# Round by round: a nanobody against holo-[acyl-carrier-protein] synthase

The target was bacterial holo-[acyl-carrier-protein] synthase.

Target sequence: MILGLGTDLIEIERIERSYRRFGHSFLNRVYTPGEIAYCMAKKNYAESLAARFAAKEAGAKALGTGISRGVNWREFEVRRAPGQRPELHLHGRAAQIAARLGIRRLSLSLSHSRTTSIAVVVAED

Starting nanobody, numbered sequentially along the chain: QLQLVESGGGLVQAGGSMRLSCAASRNLYGYIVGWHRQAPGKQRELVAKIDDLGAYYADSVKGRFTISRDNTKNTVYLQMNSLKVEDTAVYYCAARVQTIDVPYWGQGTQVTVSS

Predicted complex (target, then binder):
């Protein structure tokens, strides 16, 4: 049974501007070290960062939470092994909420155009 | 929520055998299920785990312990053979989804190995 669904769209340029203005202060607030390493190794790093930003927002929506005091951006982590689909991993308070809700499966899908990234998260029991 | 109840613990002589059971309130498909143990004054440590791909064992129990799953009974077992005094601990069953790093825990069952 579907317990939650979340989607988010984000303009890639908005993410690129935040990085240009704030540098590592922005990156460290929003992304895990693994996400930073993965994204910043790519020529189109802003697209990868935007996809992960959208995934975190979509994940929070699927749980019925906000990304606010007690639930942090870095608690929603996108992992992608070479040749594999991206996965959404939950830590901390987000993971506690997901366990309490009885979520046993998180499905994540990412897509983009030239200017926009989208993420969809489905939470199931 | 998933509830886990351990049973089968007790007193056993060194060299003996014992089987622990972890009964789940629901189907365990999609969960990684593990046995952890905690000796007095020590940190809880992973002993064995099982998922859909196979089983993993800590080096200290490899060859002596076997984890198995009976999906028809929603139960995971830990068969413990050639028990040593060092195996004395509270044994906990834990289950989690791979992508959610907070497990469900049972209340634990005491295993005491006497010399």
């Amino acid at each position: 049974m579907i317990l939650g669904l979340g989607t988010d769209l984000i303009e890639i340029e908005r993410i690129e501007r935040s990085y240009r203005r704030f540098g590592h202060s922005f990156l460290n607030r929003v992304y895990t070290p693994g996400e930073i390493a993965y994204c910043m190794a790519k020529k189109n790093y802003a697209e990868s960062l935007a996809a992960r930003f959208a995934a975190k927002e979509a994940g929070a929506k699927a749980l019925g939470t906000g990304i606010s005091r007690g639930v942090n951006w870095r608690e929603f982590e996108v992992r992608r092994a070479p040749g594999q689909r991206p996965e959404l991993h939950l830590h901390g308070r987000a993971a506690q909420i997901a366990a309490r809700l009885g979520i046993r499966r998180l499905s994540l899908s990412l897509s983009h155009s030239r200017t926009t990234s989208i993420a969809v998260v489905v939470a199931e029991d | 929520q998933l509830q886990l109840v351990e049973s089968g613990g007790g007193l056993v002589q060194a060299g003996g055998s014992m089987r622990l059971s972890c009964a789940a309130s629901r189907n365990l498909y999609g969960y990684i299920v593990g046995w952890h143990r905690q000796a007095p004054g020590k940190q809880r440590e992973l002993v064995a785990k099982i998922d859909d791909l196979g089983a993993y064992y800590a080096d200290s129990v490899k060859g002596r312990f076997t984890i198995s799953r009976d999906n028809t009974k929603n139960t995971v077992y830990l068969q413990m053979n050639s028990l040593k005094v060092e195996d004395t601990a509270v044994y906990y069953c834990a289950a989690r989804v791979q992508t959610i790093d907070v497990p469900y825990w049972g209340q634990g069952t005491q295993v005491t190995v006497s010399s």

All structures and outcomes described here were computed rather than measured, by predicting each complex and scoring its interface.

## Round 1: Y31F and D101P

The first round paired Y31F in the nanobody's CDR1 loop with D101P in CDR3. Tyr31 had rested against the target's Arg104. Asp101 had shared a backbone hydrogen bond with target Leu90, while touching and hydrogen bonding to target His91.

The pair was predicted to impair binding severely, and the starting design remained the reference, the best design so far. The variant could not be placed reliably on the target. Proline lacks both a backbone NH and aspartate's carboxylate, making it a plausible culprit, although the mutations were not separated.

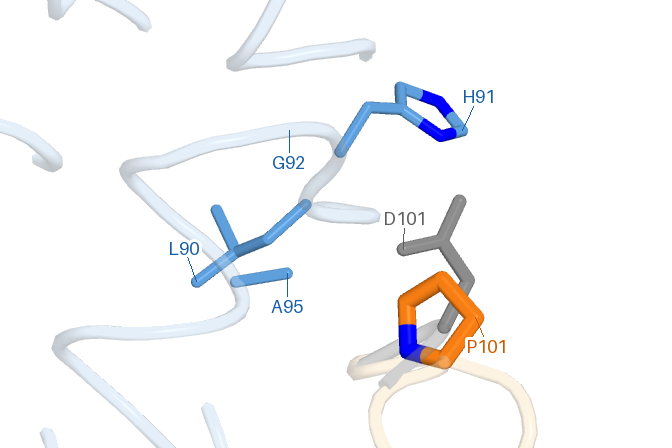
D101P near target Leu90, His91, Gly92 and Ala95, with the old side chain in gray, the new one in orange and target residues in blue. Only one of the repeated predictions is pictured each time, with dashes for its possible hydrogen bonds; a bond that most other predictions lack is treated as absent in the text.

## Round 2: T99Y

T99Y changed a CDR3 threonine that lay against the target's His89 and made a main-chain hydrogen bond with target Leu90.

This variant was a far poorer predicted binder and was dropped. No dependable binding geometry emerged. Threonine is compact, so a likely explanation was that a tyrosine ring fitted badly where the two backbones came together.

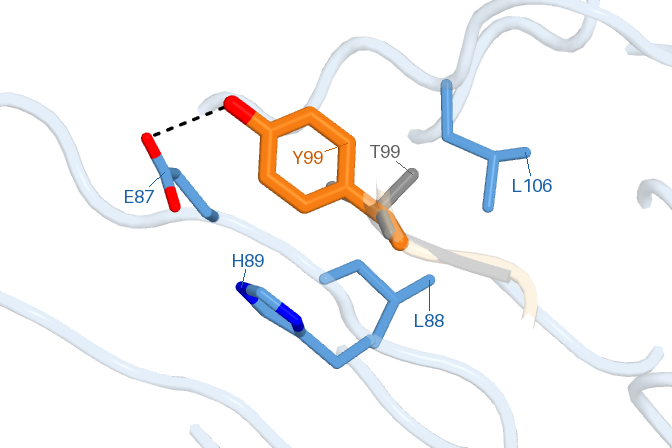
T99Y beside target Glu87, Leu88, His89 and Leu106.

## Round 3: Y104W

At the end of CDR3, Y104W exchanged one aromatic residue for another. The nanobody's Tyr104 had leaned on the target's Ala99 and hydrogen bonded to its backbone.

The mutation was expected to reduce affinity, so tyrosine stayed. Trp104 still touched target Ala99 but made no hydrogen bond to it. Either the missing hydroxyl or the bulkier ring could have been responsible.

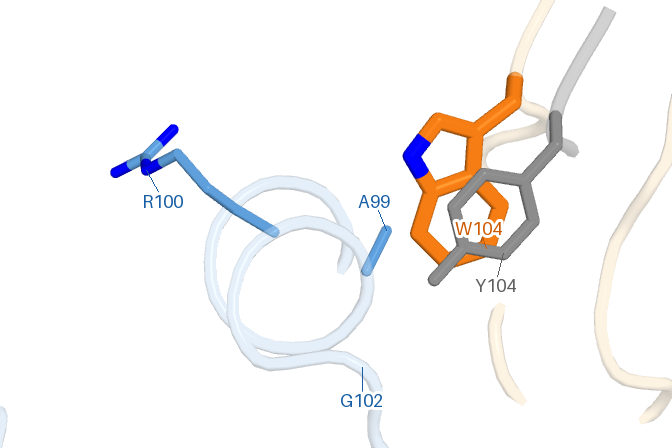
Y104W with target Ala99, Arg100 and Gly102.

## Round 4: D101S

D101S put serine in place of the CDR3 aspartate that engaged the target's His91 and the backbone of its Leu90.

By the score, the result was far inferior to the reference, and the model offered no trustworthy placement for it. Serine can make the same backbone bonds as aspartate, which suggested that the side chain itself mattered. A short, neutral hydroxyl may have been a poor substitute for a carboxylate beside the histidine.

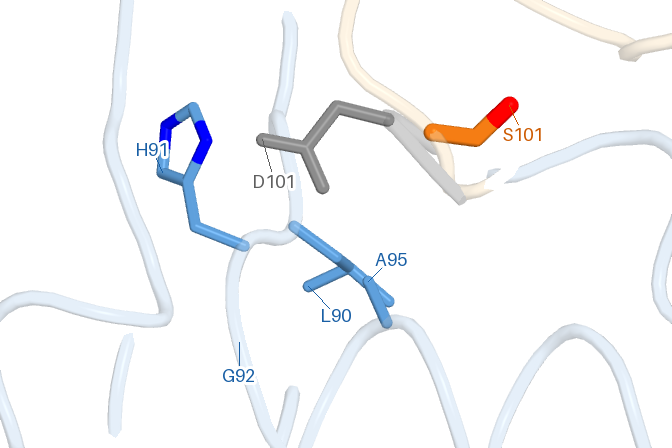
D101S, overlaid on the reference pose, near target Leu90, His91, Gly92 and Ala95.

## Round 5: Y31R and T99A

Y31R replaced the CDR1 ring lying against target Arg104, and T99A shortened the CDR3 side chain lying against target His89.

The double mutant was expected to be a much weaker binder and was set aside. Its position on the target was uncertain, leaving no contacts to interpret. The new arginine may have repelled target Arg104, or alanine may have offered too little packing surface.

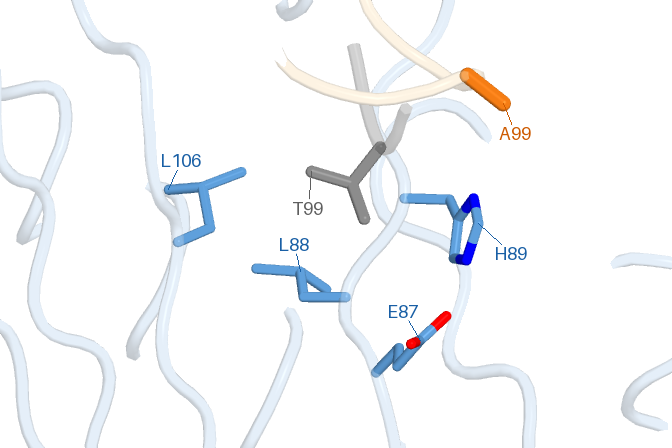
T99A, superimposed on the reference pose, with target Glu87, Leu88, His89 and Leu106.

## Round 6: T99H and I100L

T99H and I100L altered neighbors in CDR3. Thr99 had contacted the target's His89 and Leu90, while Ile100 had nestled into a hydrophobic patch formed by target Ala95, Ala98 and Ile103.

Together they were predicted to impair binding, and neither was kept. His99 preserved threonine's contacts and added a hydrogen bond to target His89. Leu100 touched target Leu90 and Ala98 but no longer Ala95 or Ile103, and the nanobody's Tyr104 lost its hydrogen bond to target Ala99. Leucine's different branching may have suited the patch less well, though histidine's bulk could also have contributed.

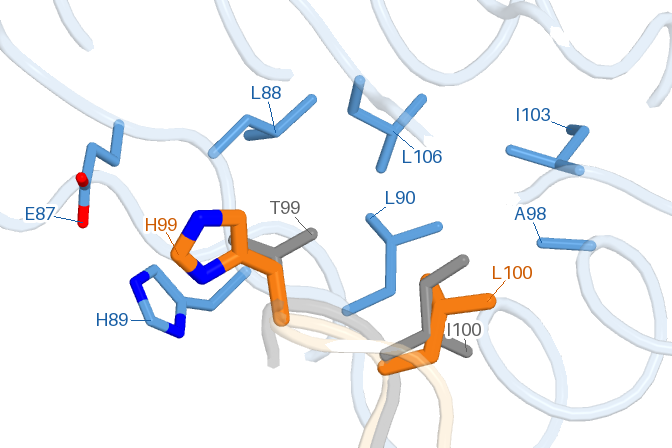
T99H and I100L among target residues including His89, Leu90, Ala98 and Ile103.

## Round 7: I100M and D101H

Next came I100M, at the isoleucine covering target Ala95, Ala98 and Ile103, and D101H, at the aspartate bonded to target Leu90 and His91.

A large reduction in affinity was expected, and the reference stood. The variant found no convincing position on the target. Losing the aspartate was a plausible cause given round 4, but flexible methionine may also have filled the patch poorly.

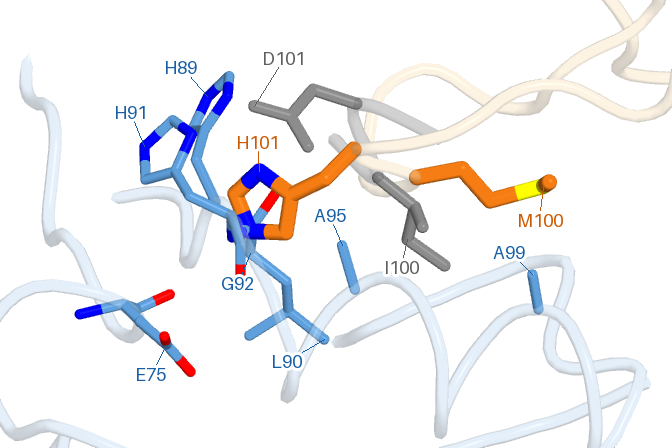
I100M and D101H, overlaid on the reference pose, near target residues including Leu90, His91, Ala95 and Ala99.

## Round 8: A55T and Q98R

This round combined A55T in CDR2 with Q98R in CDR3. Ala55 had made no consistent contact with the target, and Gln98 had only grazed target His89.

The combination was predicted to improve binding and became the reference, carrying both mutations forward. Arg98 formed a salt bridge with the target's Glu87, whereas Thr55 stayed out of the interface. A long, positive side chain reaching a carboxylate was the likelier source of the gain, although Q98R was not tested alone.

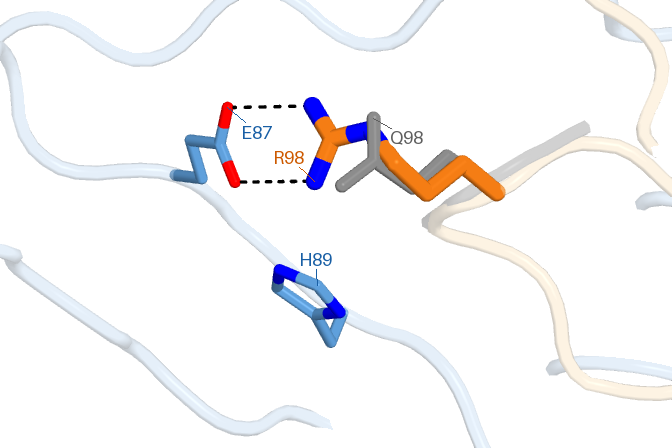
Q98R with target Glu87 and His89.

## Round 9: T99Y

T99Y was tried again, now on the updated reference. Thr99 still lay against target His89 and paired with the backbone of target Leu90.

The variant was far inferior by the score, so threonine remained. Tyr99 kept the backbone bond but contacted target Glu87, Arg105 and Leu106 instead of His89. The nanobody's Ile100 also lost a contact it had made with target Leu106. The ring apparently could be accommodated only by disturbing the packing around it.

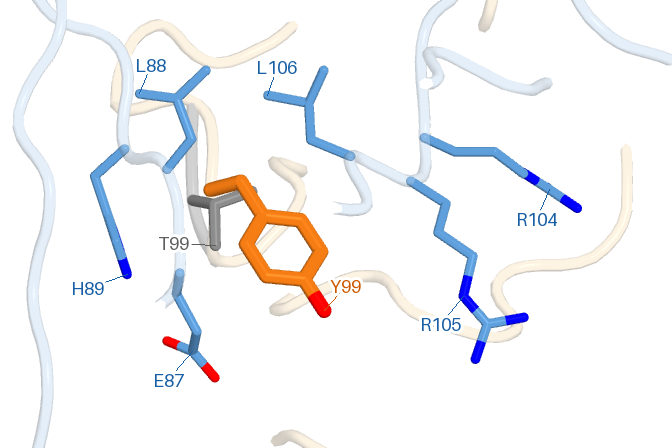
T99Y among target Glu87, Leu88, His89, Arg104, Arg105 and Leu106.

## Round 10: Y29R and I32V

Y29R and I32V both fell in CDR1. In the reference, Tyr29 only brushed the target's Arg104 and Arg105, and Ile32 had no regular partner on the target.

This design was expected to be a stronger binder, and both mutations entered the reference. Arg29 made a hydrogen bond through its backbone to target Arg104, despite bringing two positive charges close together, while Val32 made no lasting contact. Since a backbone bond does not require arginine, the benefit may have come from how the loop sat, which either mutation could have influenced.

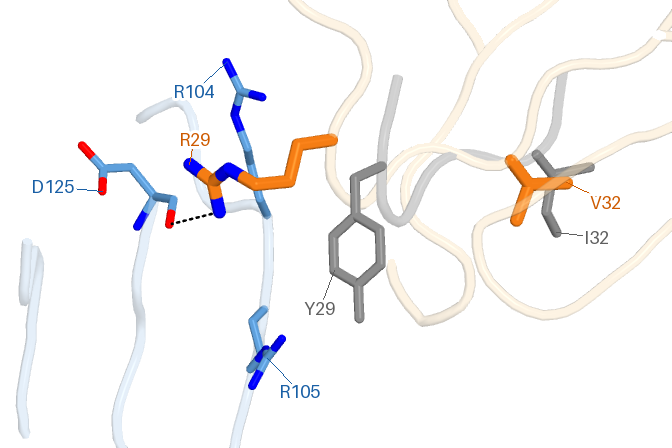
Y29R and I32V with target Arg104, Arg105 and Asp125.

## Round 11: L28F

L28F enlarged a CDR1 leucine that had made only glancing contact with target Arg104.

Predicted binding was essentially unchanged, and the reference kept its leucine. Phe28 did not engage the target, suggesting that this side chain contributed little to the interface.

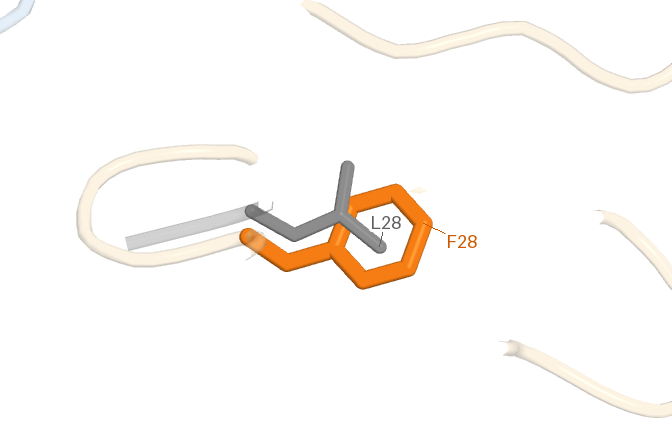
L28F, with no target residue near enough to be drawn.

## Round 12: N27P and G30T

N27P and G30T changed two more CDR1 residues. Asn27 had hydrogen bonded to target Arg104 through both backbone and side chain, and Gly30 had lightly touched the same arginine.

The result was a poorer predicted binder and was discarded. Neither new residue held a contact with the target, and the nanobody's Arg29 lost its backbone bond to target Arg104. Introducing proline and removing glycine both restrict a backbone, so either could have shifted the loop away from its partner.

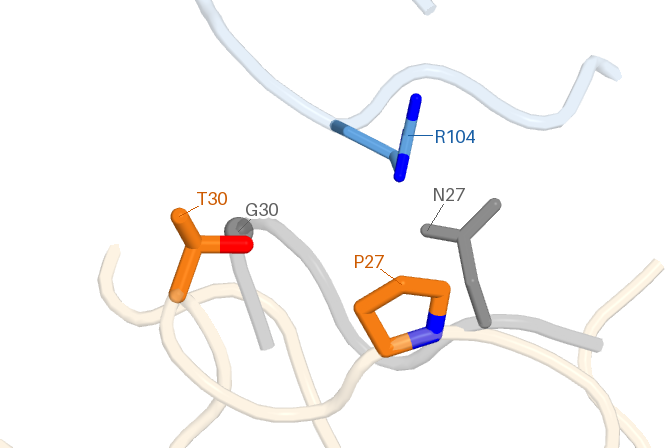
N27P and G30T beside target Arg104.

## Round 13: R29Y and V97S

R29Y restored tyrosine at the CDR1 position whose backbone bonded to target Arg104. Alongside it, V97S put a polar residue in place of the CDR3 valine packed against that same arginine.

These mutations were expected to reduce affinity sharply and were not retained. Tyr29 lay against target Arg105, while Ser97 touched target Arg104 and hydrogen bonded to its backbone. The nanobody's Arg26 and Ile100 also gained contact with that arginine, and its Tyr104 lost the bond to target Ala99. Such scattered changes suggested a shifted interface, in which the added contacts did not make up for the original fit.

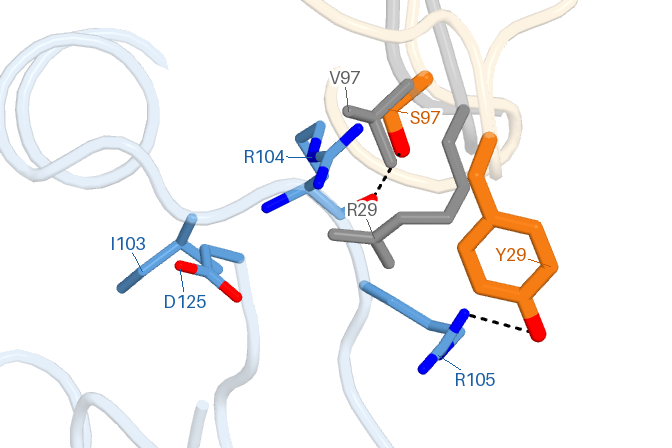
R29Y and V97S with target Ile103, Arg104, Arg105 and Asp125.

## Round 14: R98N and Y104N

R98N and Y104N placed two asparagines in CDR3. Arg98 had formed the salt bridge to target Glu87, and Tyr104 had packed against and hydrogen bonded to target Ala99.

Binding was predicted to be greatly impaired, leaving the reference in place. Asn98 merely skimmed target His89, and Asn104 had no persistent partner. Asparagine probably lacked the charge and reach needed at one site and the broad surface useful at the other, but the two costs could not be separated.

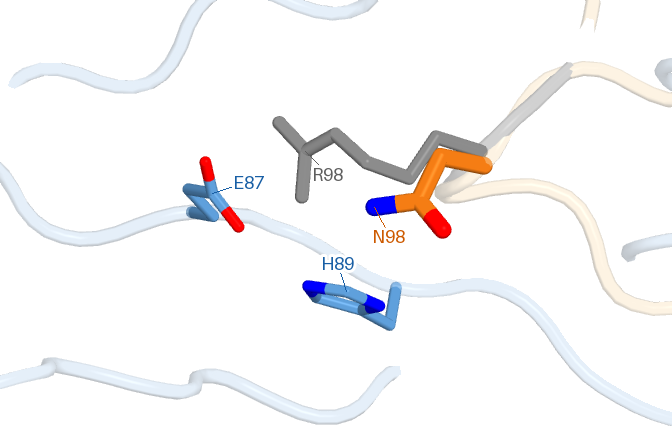
R98N near target Glu87 and His89.

## Round 15: T99S and Y104K

T99S removed a methyl group from the threonine next to target His89 and Leu90, while Y104K replaced the ring on target Ala99 with lysine.

The variant was inferior by the score and went no further. Ser99 maintained threonine's contacts, but Lys104 did not settle on the target. In CDR1, Asn27 lost its backbone bond to target Arg104, and Tyr31 lost its packing there. Removing the ring may have loosened the overall fit, though a cost from serine could not be excluded.

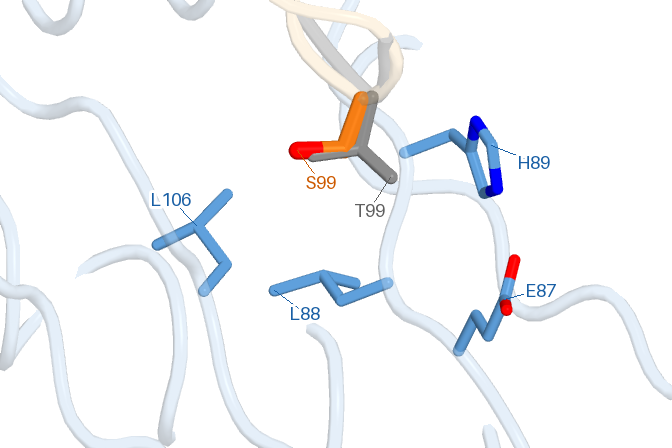
T99S with target Glu87, Leu88, His89 and Leu106.

## Round 16: L53D

L53D introduced a negative charge in CDR2, at a leucine with no sustained target contact.

Expected affinity stayed about the same, and the mutation was not adopted. Asp53 also remained outside the interface, which probably explained why such a large change in chemistry mattered so little.

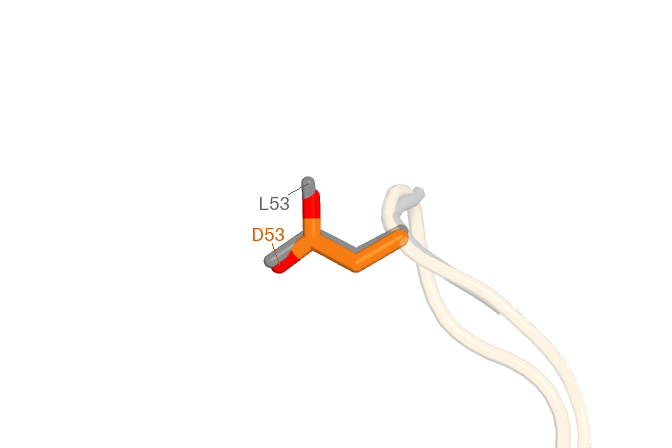
L53D, with no target residue close enough to appear.

## Round 17: P103S

P103S replaced a CDR3 proline that sat between the nanobody's Val102 and Tyr104 and had no stable target contact of its own.

The mutation was expected to enhance affinity, and this variant became the reference. Ser103 did not engage the target either, and Tyr104 lost its hydrogen bond to the backbone of target Ala99, so that bond was evidently dispensable here. The contacts did not explain the gain, though removing proline may have let the loop settle more comfortably.

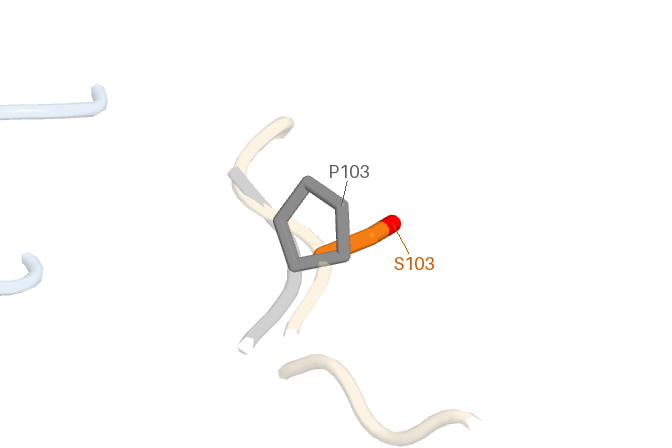
P103S, with no target residue within drawing distance.

## Round 18: T99V

T99V swapped a hydroxyl for a methyl group on the CDR3 residue that touched target His89 and paired with the backbone of target Leu90.

By the score, the variant was about level with the reference, which kept threonine. Val99 preserved both interactions and also reached target Leu106. Because valine and threonine have nearly the same shape, compactness seemed to matter more here than the hydroxyl.

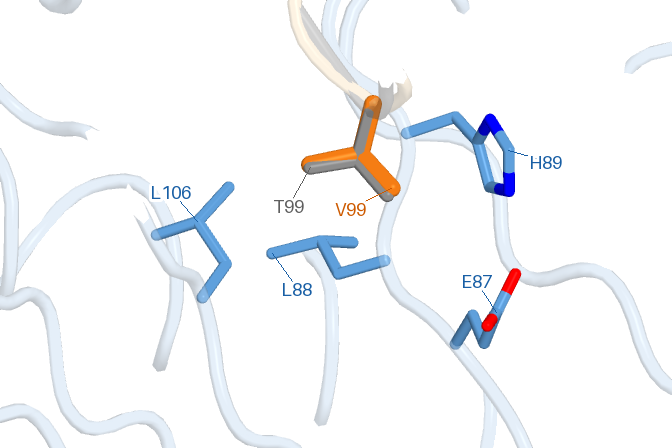
T99V beside target Glu87, Leu88, His89 and Leu106.

## The final design

The best design overall came from round 17 and carried Y29R, I32V, A55T, Q98R and P103S. It was a far better predicted binder than the starting nanobody, and its interface was modelled with confidence.

Final sequence: QLQLVESGGGLVQAGGSMRLSCAASRNLRGYVVGWHRQAPGKQRELVAKIDDLGTYYADSVKGRFTISRDNTKNTVYLQMNSLKVEDTAVYYCAARVRTIDVSYWGQGTQVTVSS

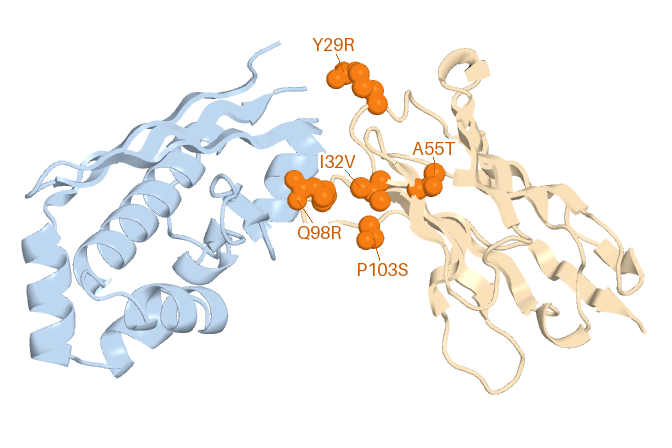
The whole final complex, with the target in pale blue, the nanobody in pale orange and side chains that differ from the start as orange spheres.

## What this target wants from a binder

The predictions favored a CDR3 lying along the target strand from Glu87 to Leu90, with nanobody positions 99 and 101 both bonded to the backbone of target Leu90. Position 99 suited a compact threonine or valine against target His89, and position 101 did best with aspartate beside target His91. The best design also offered Arg98 to the target's acidic Glu87. Its branched hydrophobic residues covered the nearby helix, with Ile100 on target Ala95, Ala98 and the adjoining Ile103, and Val102 on target Ala95, Gln96 and Ala99.

The other focus was the target's Arg104, held by packing from the nanobody's Tyr31 and Val97 and by backbone hydrogen bonds from its Asn27 and Arg29. Arg29 also bonded to the backbone of target Asp125. At the end of CDR3, the predictions preferred serine to proline at position 103 and tyrosine to tryptophan at 104, although neither position was among the final design's steady contacts.

The clearest things to avoid, by these predictions, were a bulky tyrosine at nanobody position 99 and the loss of Asp101. Paired mutations that restricted the CDR1 backbone or replaced Tyr31, Val97, Arg98, Ile100 or Tyr104 were also disfavored, with individual blame unresolved. An extra hydrogen bond or contact was no guarantee of better predicted binding when the surrounding fit changed with it.